A tyrosine on one helix of the target, a bacterial transcriptional repressor, marked the binding site, with small hydrophobic residues on one side and a lysine and an aspartate on the other. A 64-residue minibinder was modelled against this surface and mutated, each new design being compared with the running best. All structures and outcomes described here were computed, and none rests on a binding measurement.

Target sequence: MMTQTVETRLRNAGYRVTKQRTAVYQYLLSTDAHPTAETIHLSVRHRLPNISLATIYKAVDSLVDVGLVNRIQRGASSARYDAAVKDHAHCRCIGCDGVWDAPHDAMPQGTPKAFEVVHVNVEFVGYCADCRRQKLRLAPLNATIKYSSLP

Starting binder sequence: PEYIEITAEEFERLYQQYRKYPDISDDGEENSTYTDPETGVSLTALGDISIIKTPDGKHYLYRP

Structure prediction before any mutation:
Amino acid sequence: MMTQTVETRLRNAGYRVTKQRTAVYQYLLSTDAHPTAETIHLSVRHRLPNISLATIYKAVDSLVDVGLVNRIQRGASSARYDAAVKDHAHCRCIGCDGVWDAPHDAMPQGTPKAFEVVHVNVEFVGYCADCRRQKLRLAPLNATIKYSSLP
Amino acid sequence: PEYIEITAEEFERLYQQYRKYPDISDDGEENSTYTDPETGVSLTALGDISIIKTPDGKHYLYRP
């Protein structure tokens, strides 16, 4: 069901099953980043040194068309890509604006009745560990006299 | 990776080399050119580098 789905889905939609398409999908399964086509290209070329950027675009297009990859595009910025099977919650830090994936078990459980869920997006907003430490340090420093002078 | 702006003459010279000796693309498919359907920007593979043409008439060389 899982691995047979890349070959079967590509074939059923009329795409050739190529090592390039398979390698792109395997990379997207292996990363928590939301890479651009350029980042995919630089990463996949470690295994396939002669792969072109044009082939990366063709591969992601076919994977998006068959539902194995999501294309994430906001405005004029470059599209980013994510394996569809990796529905994850995200954490965003108010302090530094960093974004991270949350654990898979932070996703909602259950699905709406009579509804085919294609994607779930959950976001937690708060403070990362570094920003939490900064808050705690600032609070004690502001409230406490740190040094005493001599007698 | 680099995007280097090139002249239309340099693009045409490189493109004619591609047409004279068309590679089967690196994935075994006949089409070595990808065109973005939204923007019309095209990439033509020359091995692992690409030559790029934009609809506004600019040309680039991409090196990974």

In the starting model, binder Tyr34 and Leu43 lay against the target helix bearing Tyr57. An acidic binder loop, containing Asp26, Asp27 and Glu29, faced target Arg16, Arg21, Thr55 and Lys58.

## Design 1

Tyr62Asn replaced a binder strand residue that had hydrogen-bonded to target His41 and rested against His41 and Leu53. The design was inferior by the score. No reliable binding geometry emerged, possibly because a short, polar asparagine could not cover the surface that the ring had occupied.

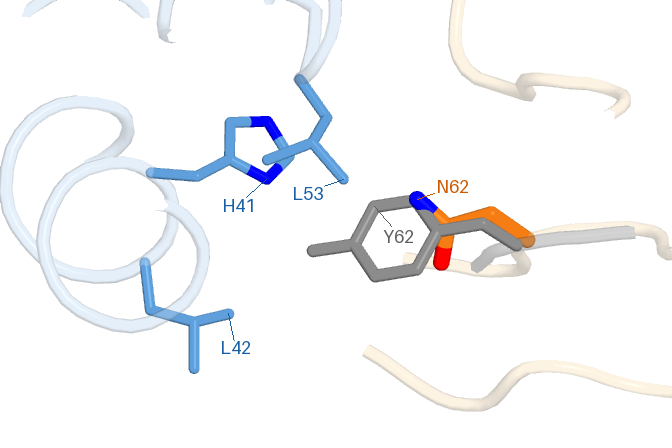
Tyr62Asn overlaid on the earlier pose near target His41, Leu42 and Leu53, with the old side chain gray, the new one orange and target residues blue. Dashes in these pictures mark polar contacts in a single prediction; the discussion ignores those that don't recur across predictions.

## Design 2

Glu29Ala, Leu43Phe and Tyr62Lys were made together. Binder Glu29 had formed salt bridges with target Arg21 and Lys58, Leu43 had contacted target Leu53, Ala54 and Tyr57, and Tyr62 had met His41 and Leu53. The predicted effect was strongly negative, and the binder could not be placed with confidence. Lost charge pairing, crowding at position 43 or removal of the ring at 62 could each have contributed.

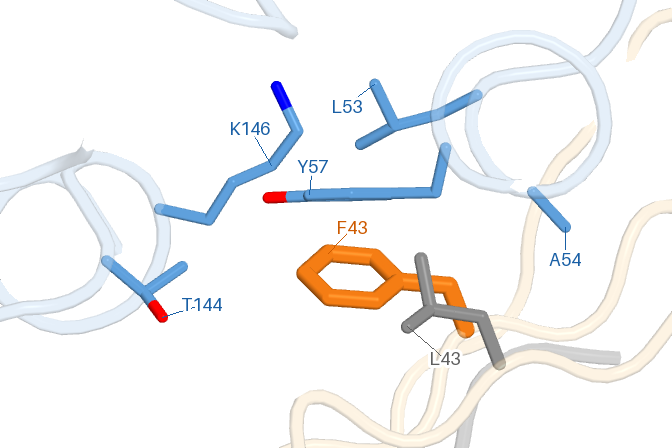
Leu43Phe near target Leu53, Ala54 and Tyr57.

## Design 3

Gln16Glu, Ile24Asn and Ile49Asn altered binder helix, loop and strand positions, none in persistent contact with the target. This design was superior by the score and became the running best. Asn49 only grazed target Ser52, but neighbouring binder Ser50 gained hydrogen bonds to the backbone of target Leu53 and Ala54, while binder Tyr34 left Ala54. The benefit may have been indirect and could not be assigned to one mutation.

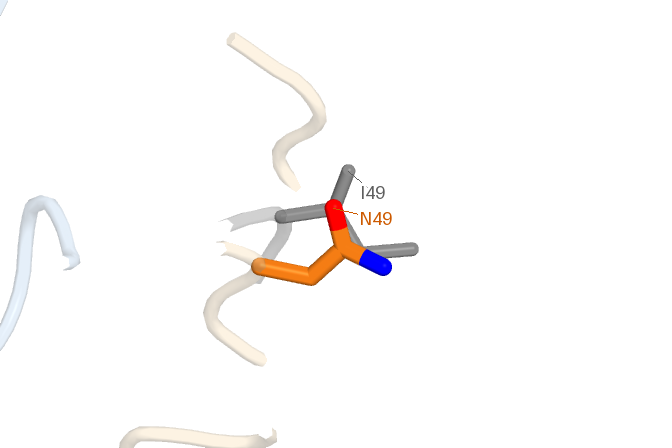
Ile49Asn, with no target residue near enough to be drawn.

## Design 4

Asp27Ser, Asp36Leu and Gly47Leu were combined. Binder Asp27 had paired with target Lys58 and touched Gln20 and Thr55, Asp36 had paired with target Arg71, and Gly47 had brushed Asn50 and Ser52. A large negative effect was predicted, with no dependable pose. Removing acids that faced basic residues was a plausible cause, although leucine might also have strained the loop at position 47.

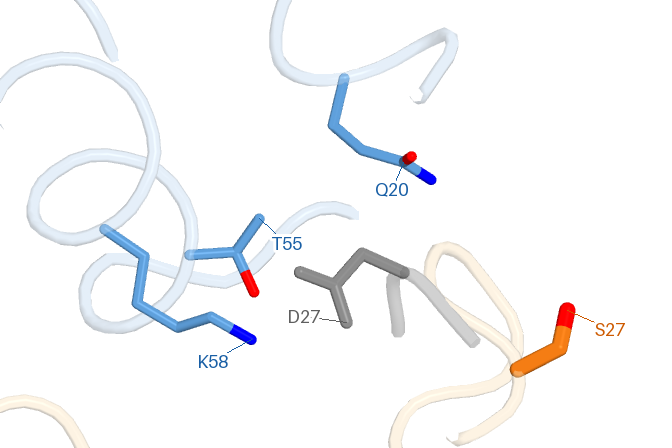
Asp27Ser overlaid on the earlier pose beside target Gln20, Thr55 and Lys58.

## Design 5

The next mutations were Asp26Leu, Gly28Gln and Asn31Gln. Binder Asp26 had hydrogen-bonded to target Ser52 and Thr55, while the backbones of Gly28 and Asn31 had bonded to target Arg16 and Lys58, respectively. By the score, the design was far inferior. Leu26 merely skimmed target Asn50, Gln28 had no lasting contact and Gln31 scarcely reached Lys58. Binder Asp27 also lost its salt bridge. New bonds from binder Glu29 and Glu30 apparently did not make up for the disrupted loop.

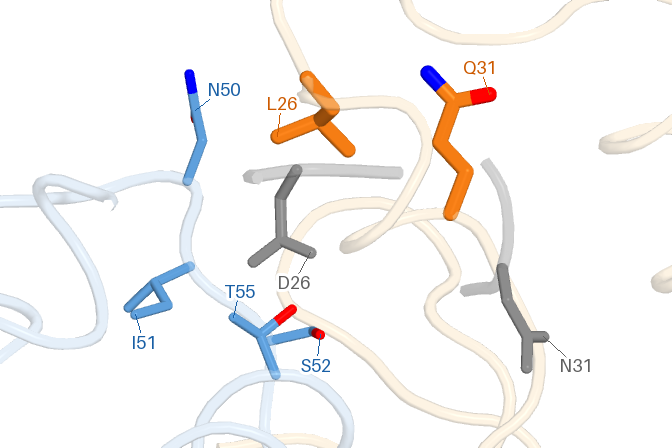
Asp26Leu and Asn31Gln with target Asn50, Ile51, Ser52 and Thr55.

## Design 6

Ser25Thr added a methyl group to a binder loop residue with no regular target contact. The predicted effect was neutral, and the running best was kept. Thr25 likewise stayed clear of the target, so the methyl probably had nothing to act on in this pose.

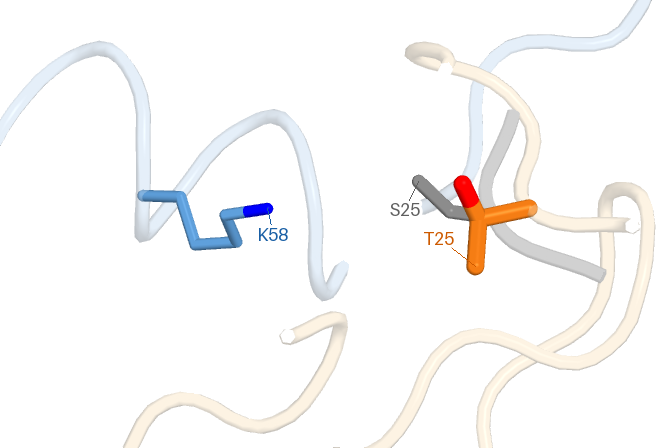
Ser25Thr near target Lys58.

## Design 7

Tyr62Phe removed the hydroxyl from a binder ring that, in the running best, lay against target His41 and Leu53 without its original hydrogen bond. The predicted effect was positive, and the mutation was carried forward. Phe62 kept both contacts. Binder Tyr3 and Ile52 gained contact with target Leu150, and binder Pro1 left target Leu42. Together with the asparagine result, this suggested that the ring mattered and the hydroxyl was dispensable.

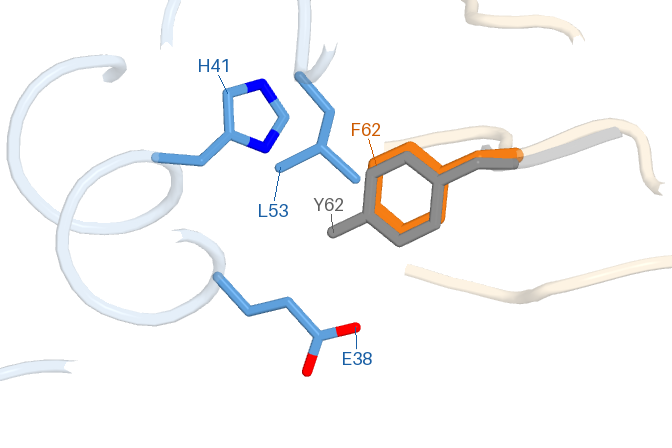
Tyr62Phe with target Glu38, His41 and Leu53.

## Design 8

Ser25Thr was joined by Glu38Asp and His59Lys. Of the original binder residues, only Glu38 had reached the target, lightly touching Arg74. The result was inferior by the score. None of the new side chains held a contact, yet the pose shifted. Binder Ala8 met target Glu38 and binder Phe11 met target Leu53 and Ala54, while binder Tyr3 lost its hydrogen bond to target Glu38 and Asp26 its backbone bond to target Gln20. The exchange may have been unfavorable overall.

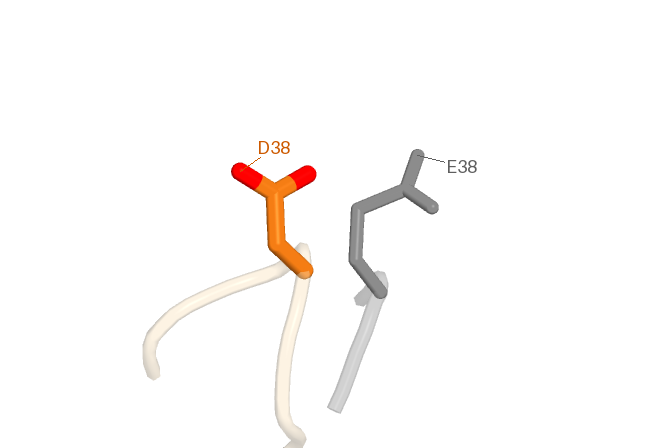
Glu38Asp, with the earlier binder overlaid on the new pose and no target residue within drawing range.

## Design 9

His59Lys was made alone, at a binder strand position without sustained target contact. Its predicted effect was negative and large. Lys59 did not engage the target either, but the pose shifted, with the gains and losses noted for design 8. This mutation was thus enough to move the modelled binder, for reasons that its own contacts did not reveal.

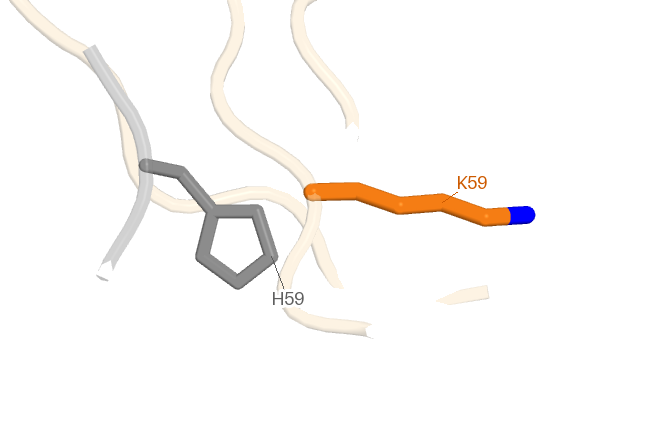
His59Lys, with the earlier binder overlaid on the new pose and no target residue close enough to show.

## Design 10

Asp27Met, Asp36Glu and Phe62Leu were introduced together. Binder Asp27 had paired with target Lys58, Asp36 now lay against target Pro151, and Phe62 had covered His41 and Leu53. The design proved much inferior by the score, and its placement was uncertain. Loss of the charge at 27 or the ring at 62 would fit earlier results, but neither was isolated here.

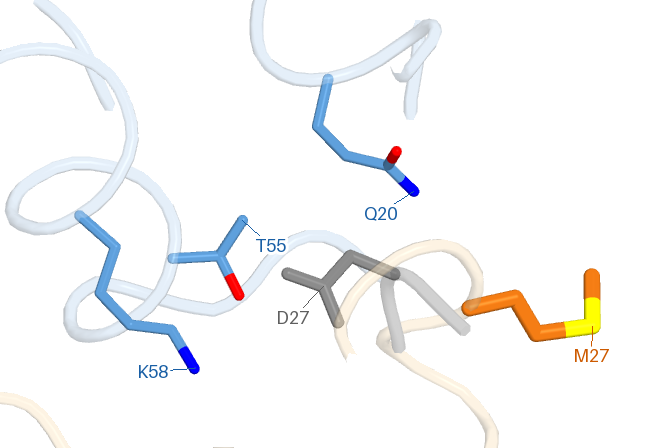
Asp27Met beside target Gln20, Thr55 and Lys58.

## Design 11

Tyr34Leu changed a binder strand residue that had lain against target Tyr57, Lys58 and Asp61 and hydrogen-bonded to Asp61. The predicted effect was sharply negative. No trustworthy pose remained. Leucine offers neither a broad aromatic face nor a hydroxyl, and this arrangement probably relied on one or both.

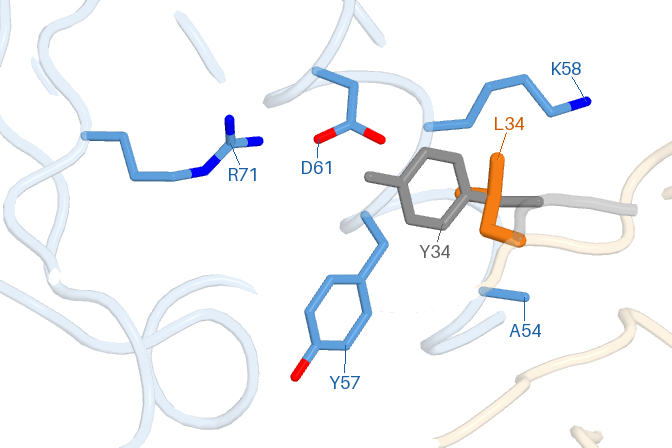
Tyr34Leu among target Tyr57, Lys58, Asp61 and Arg71.

## Design 12

Asp26Thr replaced the binder aspartate that had nestled against target Ile51 and bonded to Thr55 and to both the side chain and backbone of Ser52. This design was markedly inferior by the score. Thr26 touched only target Asn50, and binder Glu29 lost its salt bridge with target Arg16. A carboxylate is well suited to accepting hydrogen bonds at the start of a helix, and a lone hydroxyl apparently could not substitute.

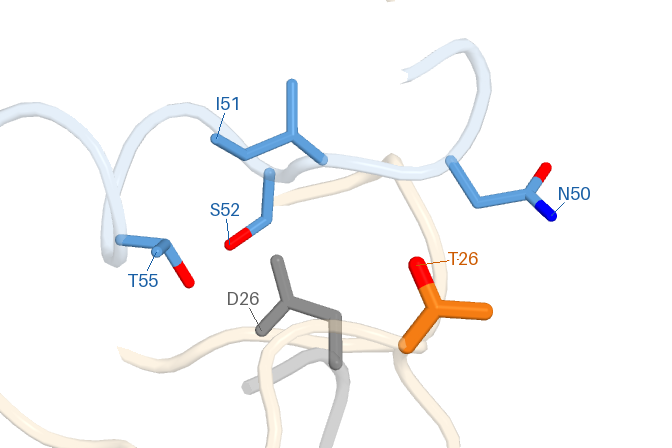
Asp26Thr with target Asn50, Ile51, Ser52 and Thr55.

## Design 13

Ala45Leu, Asp56Glu and Phe62Ala came as a set. Binder Ala45 had grazed target Ser52, Ala54 and Thr55, Asp56 had brushed target Tyr147, and Phe62 had rested on His41 and Leu53. A strongly negative effect was predicted, and the model settled on no convincing arrangement. Added bulk at 45 and the missing ring at 62 were both possible causes.

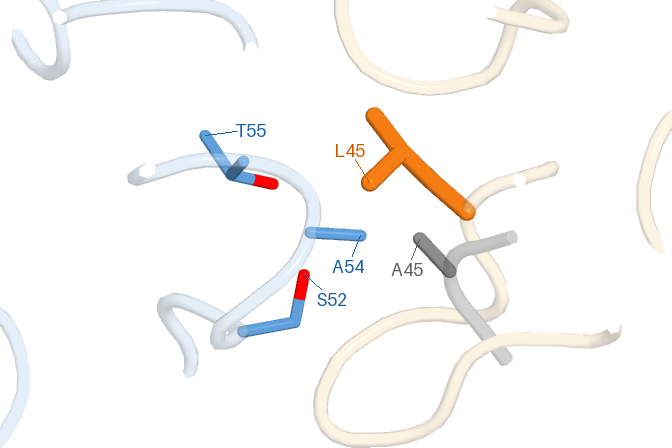
Ala45Leu facing target Ser52, Ala54 and Thr55.

## Design 14

Asp26Lys reversed the charge of the binder residue bonded to target Ser52 and Thr55. The score placed it as far inferior to the running best. Lys26 made only glancing contact with target Asn50, and binder Glu29 came away from target Arg16. Leucine, threonine and lysine had all abandoned the same hydrogen bonds, suggesting a specific need for the carboxylate in this pose.

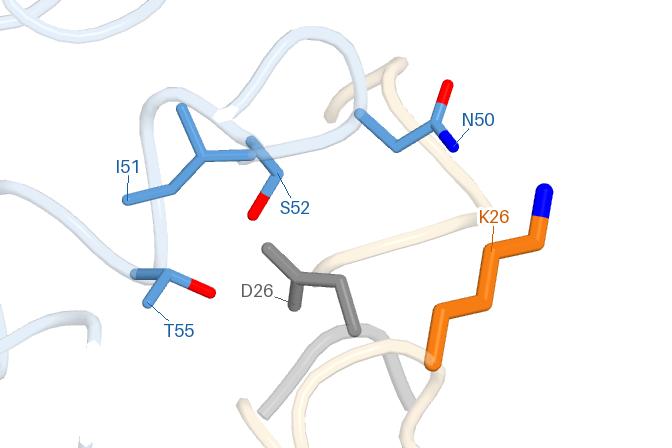
Asp26Lys near target Asn50, Ile51, Ser52 and Thr55.

## Design 15

Pro22Phe was combined with Ser25Thr and His59Lys, all at binder positions lacking stable target contact. The design was superior by the score and became the running best. The pose shifted, bringing binder Ala8 onto target Glu38 and Phe11 onto target Leu53 and Ala54, as in designs 8 and 9. Thr25 now lay against target Tyr15, whereas Phe22 and Lys59 held no contact. Replacing proline may have let the loop adapt to the shifted pose, but Pro22Phe was never tested alone.

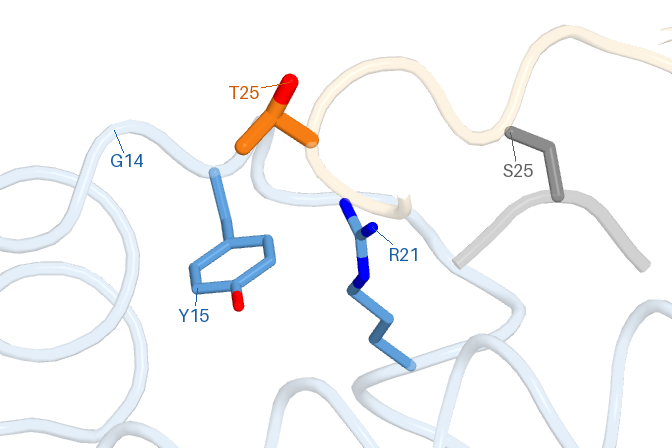
Ser25Thr near target Gly14, Tyr15 and Arg21, with the earlier binder overlaid on the new pose.

## Design 16

Ala8Leu, Glu16Asp and Glu30Tyr followed. Binder Ala8 had contacted target Glu38, Glu16 had hydrogen-bonded to target Gln73, and Glu30 had skimmed Asn50. The predicted effect was negative. Leu8 kept its contact and Tyr30 spread over target Lys19, Asn50 and Ile51, but the shorter Asp16 scarcely reached Gln73. Binder Glu12 also lost contacts with target Ser78 and Ala79. These losses along the binder helix may have outweighed the added packing.

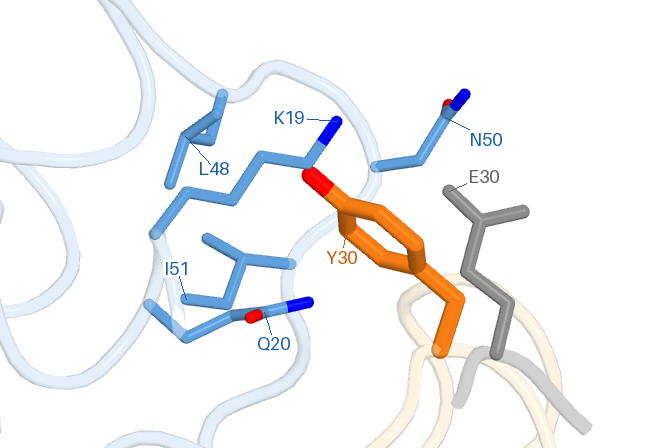
Glu30Tyr beside target Lys19, Asn50 and Ile51.

## Design 17

Ala8Val, Ala45Tyr and Asn49Glu were applied together. Binder Ala8 had touched target Glu38, Ala45 had lightly met target Ser52 and Thr55, and Asn49 had grazed Ser52. The design was greatly inferior by the score. Val8 and Glu49 kept similar contacts, and Tyr45 pressed against target Ala54, Thr55 and Lys58. Binder Tyr15 lost its packing against target Asp61, and binder Glu9 approached the like-charged target Glu38. The larger ring may have displaced the binder, though its role was not isolated.

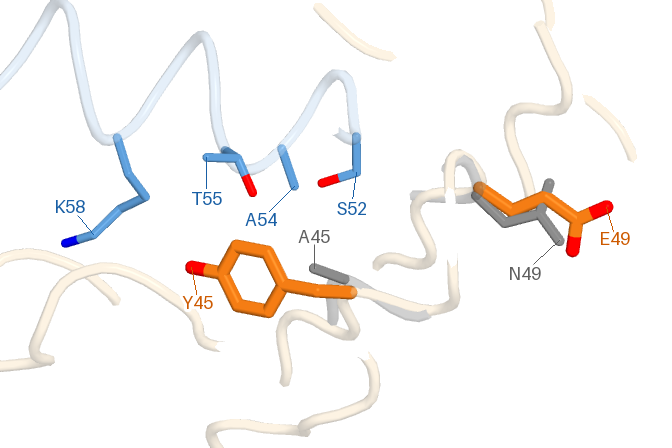
Ala45Tyr and Asn49Glu with target Ser52, Ala54, Thr55 and Lys58.

## The resulting binder

Design 15 was the best overall, far superior to the start by the score and with a confidently predicted interface. It carried Gln16Glu, Pro22Phe, Ile24Asn, Ser25Thr, Ile49Asn, His59Lys and Tyr62Phe.

Final binder sequence: PEYIEITAEEFERLYEQYRKYFDNTDDGEENSTYTDPETGVSLTALGDNSIIKTPDGKKYLFRP

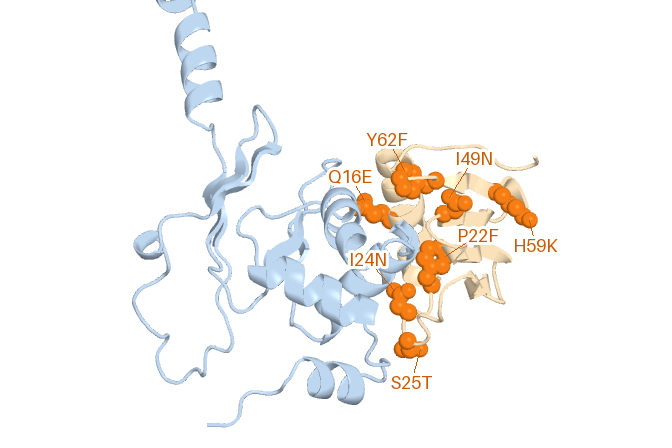
The final complex, with the target pale blue, the binder pale orange and side chains that differ from the start as orange spheres.

## What the predictions favored

The predictions favored hydrophobic cover for target Leu53, Ala54 and Tyr57, supplied in the final model by binder Phe11, Tyr15, Leu43 and Phe62. At position 62, phenylalanine was preferred to tyrosine, and every design without a ring there fared worse.

Around this patch, they favored complementary polar groups. Binder Asp27 paired with target Arg16 and Arg21, Asp48 with target Arg45, and Arg19 with target Asp61, which also accepted a hydrogen bond from binder Tyr15. Binder Ser50 bonded to the backbone of target Leu53 and Ala54, while binder Glu12 and Glu16 reached target Ser78 and Gln73, respectively. In the earlier pose, aspartate at binder position 26 and tyrosine at 34 were strongly favored, although neither was among the main final contacts.

The predictions argued against removing acids from the binder loop and against His59Lys on its own. More tentatively, since these changes came in combinations, they disfavored enlarging binder Ala8 or Ala45 and shortening Glu16.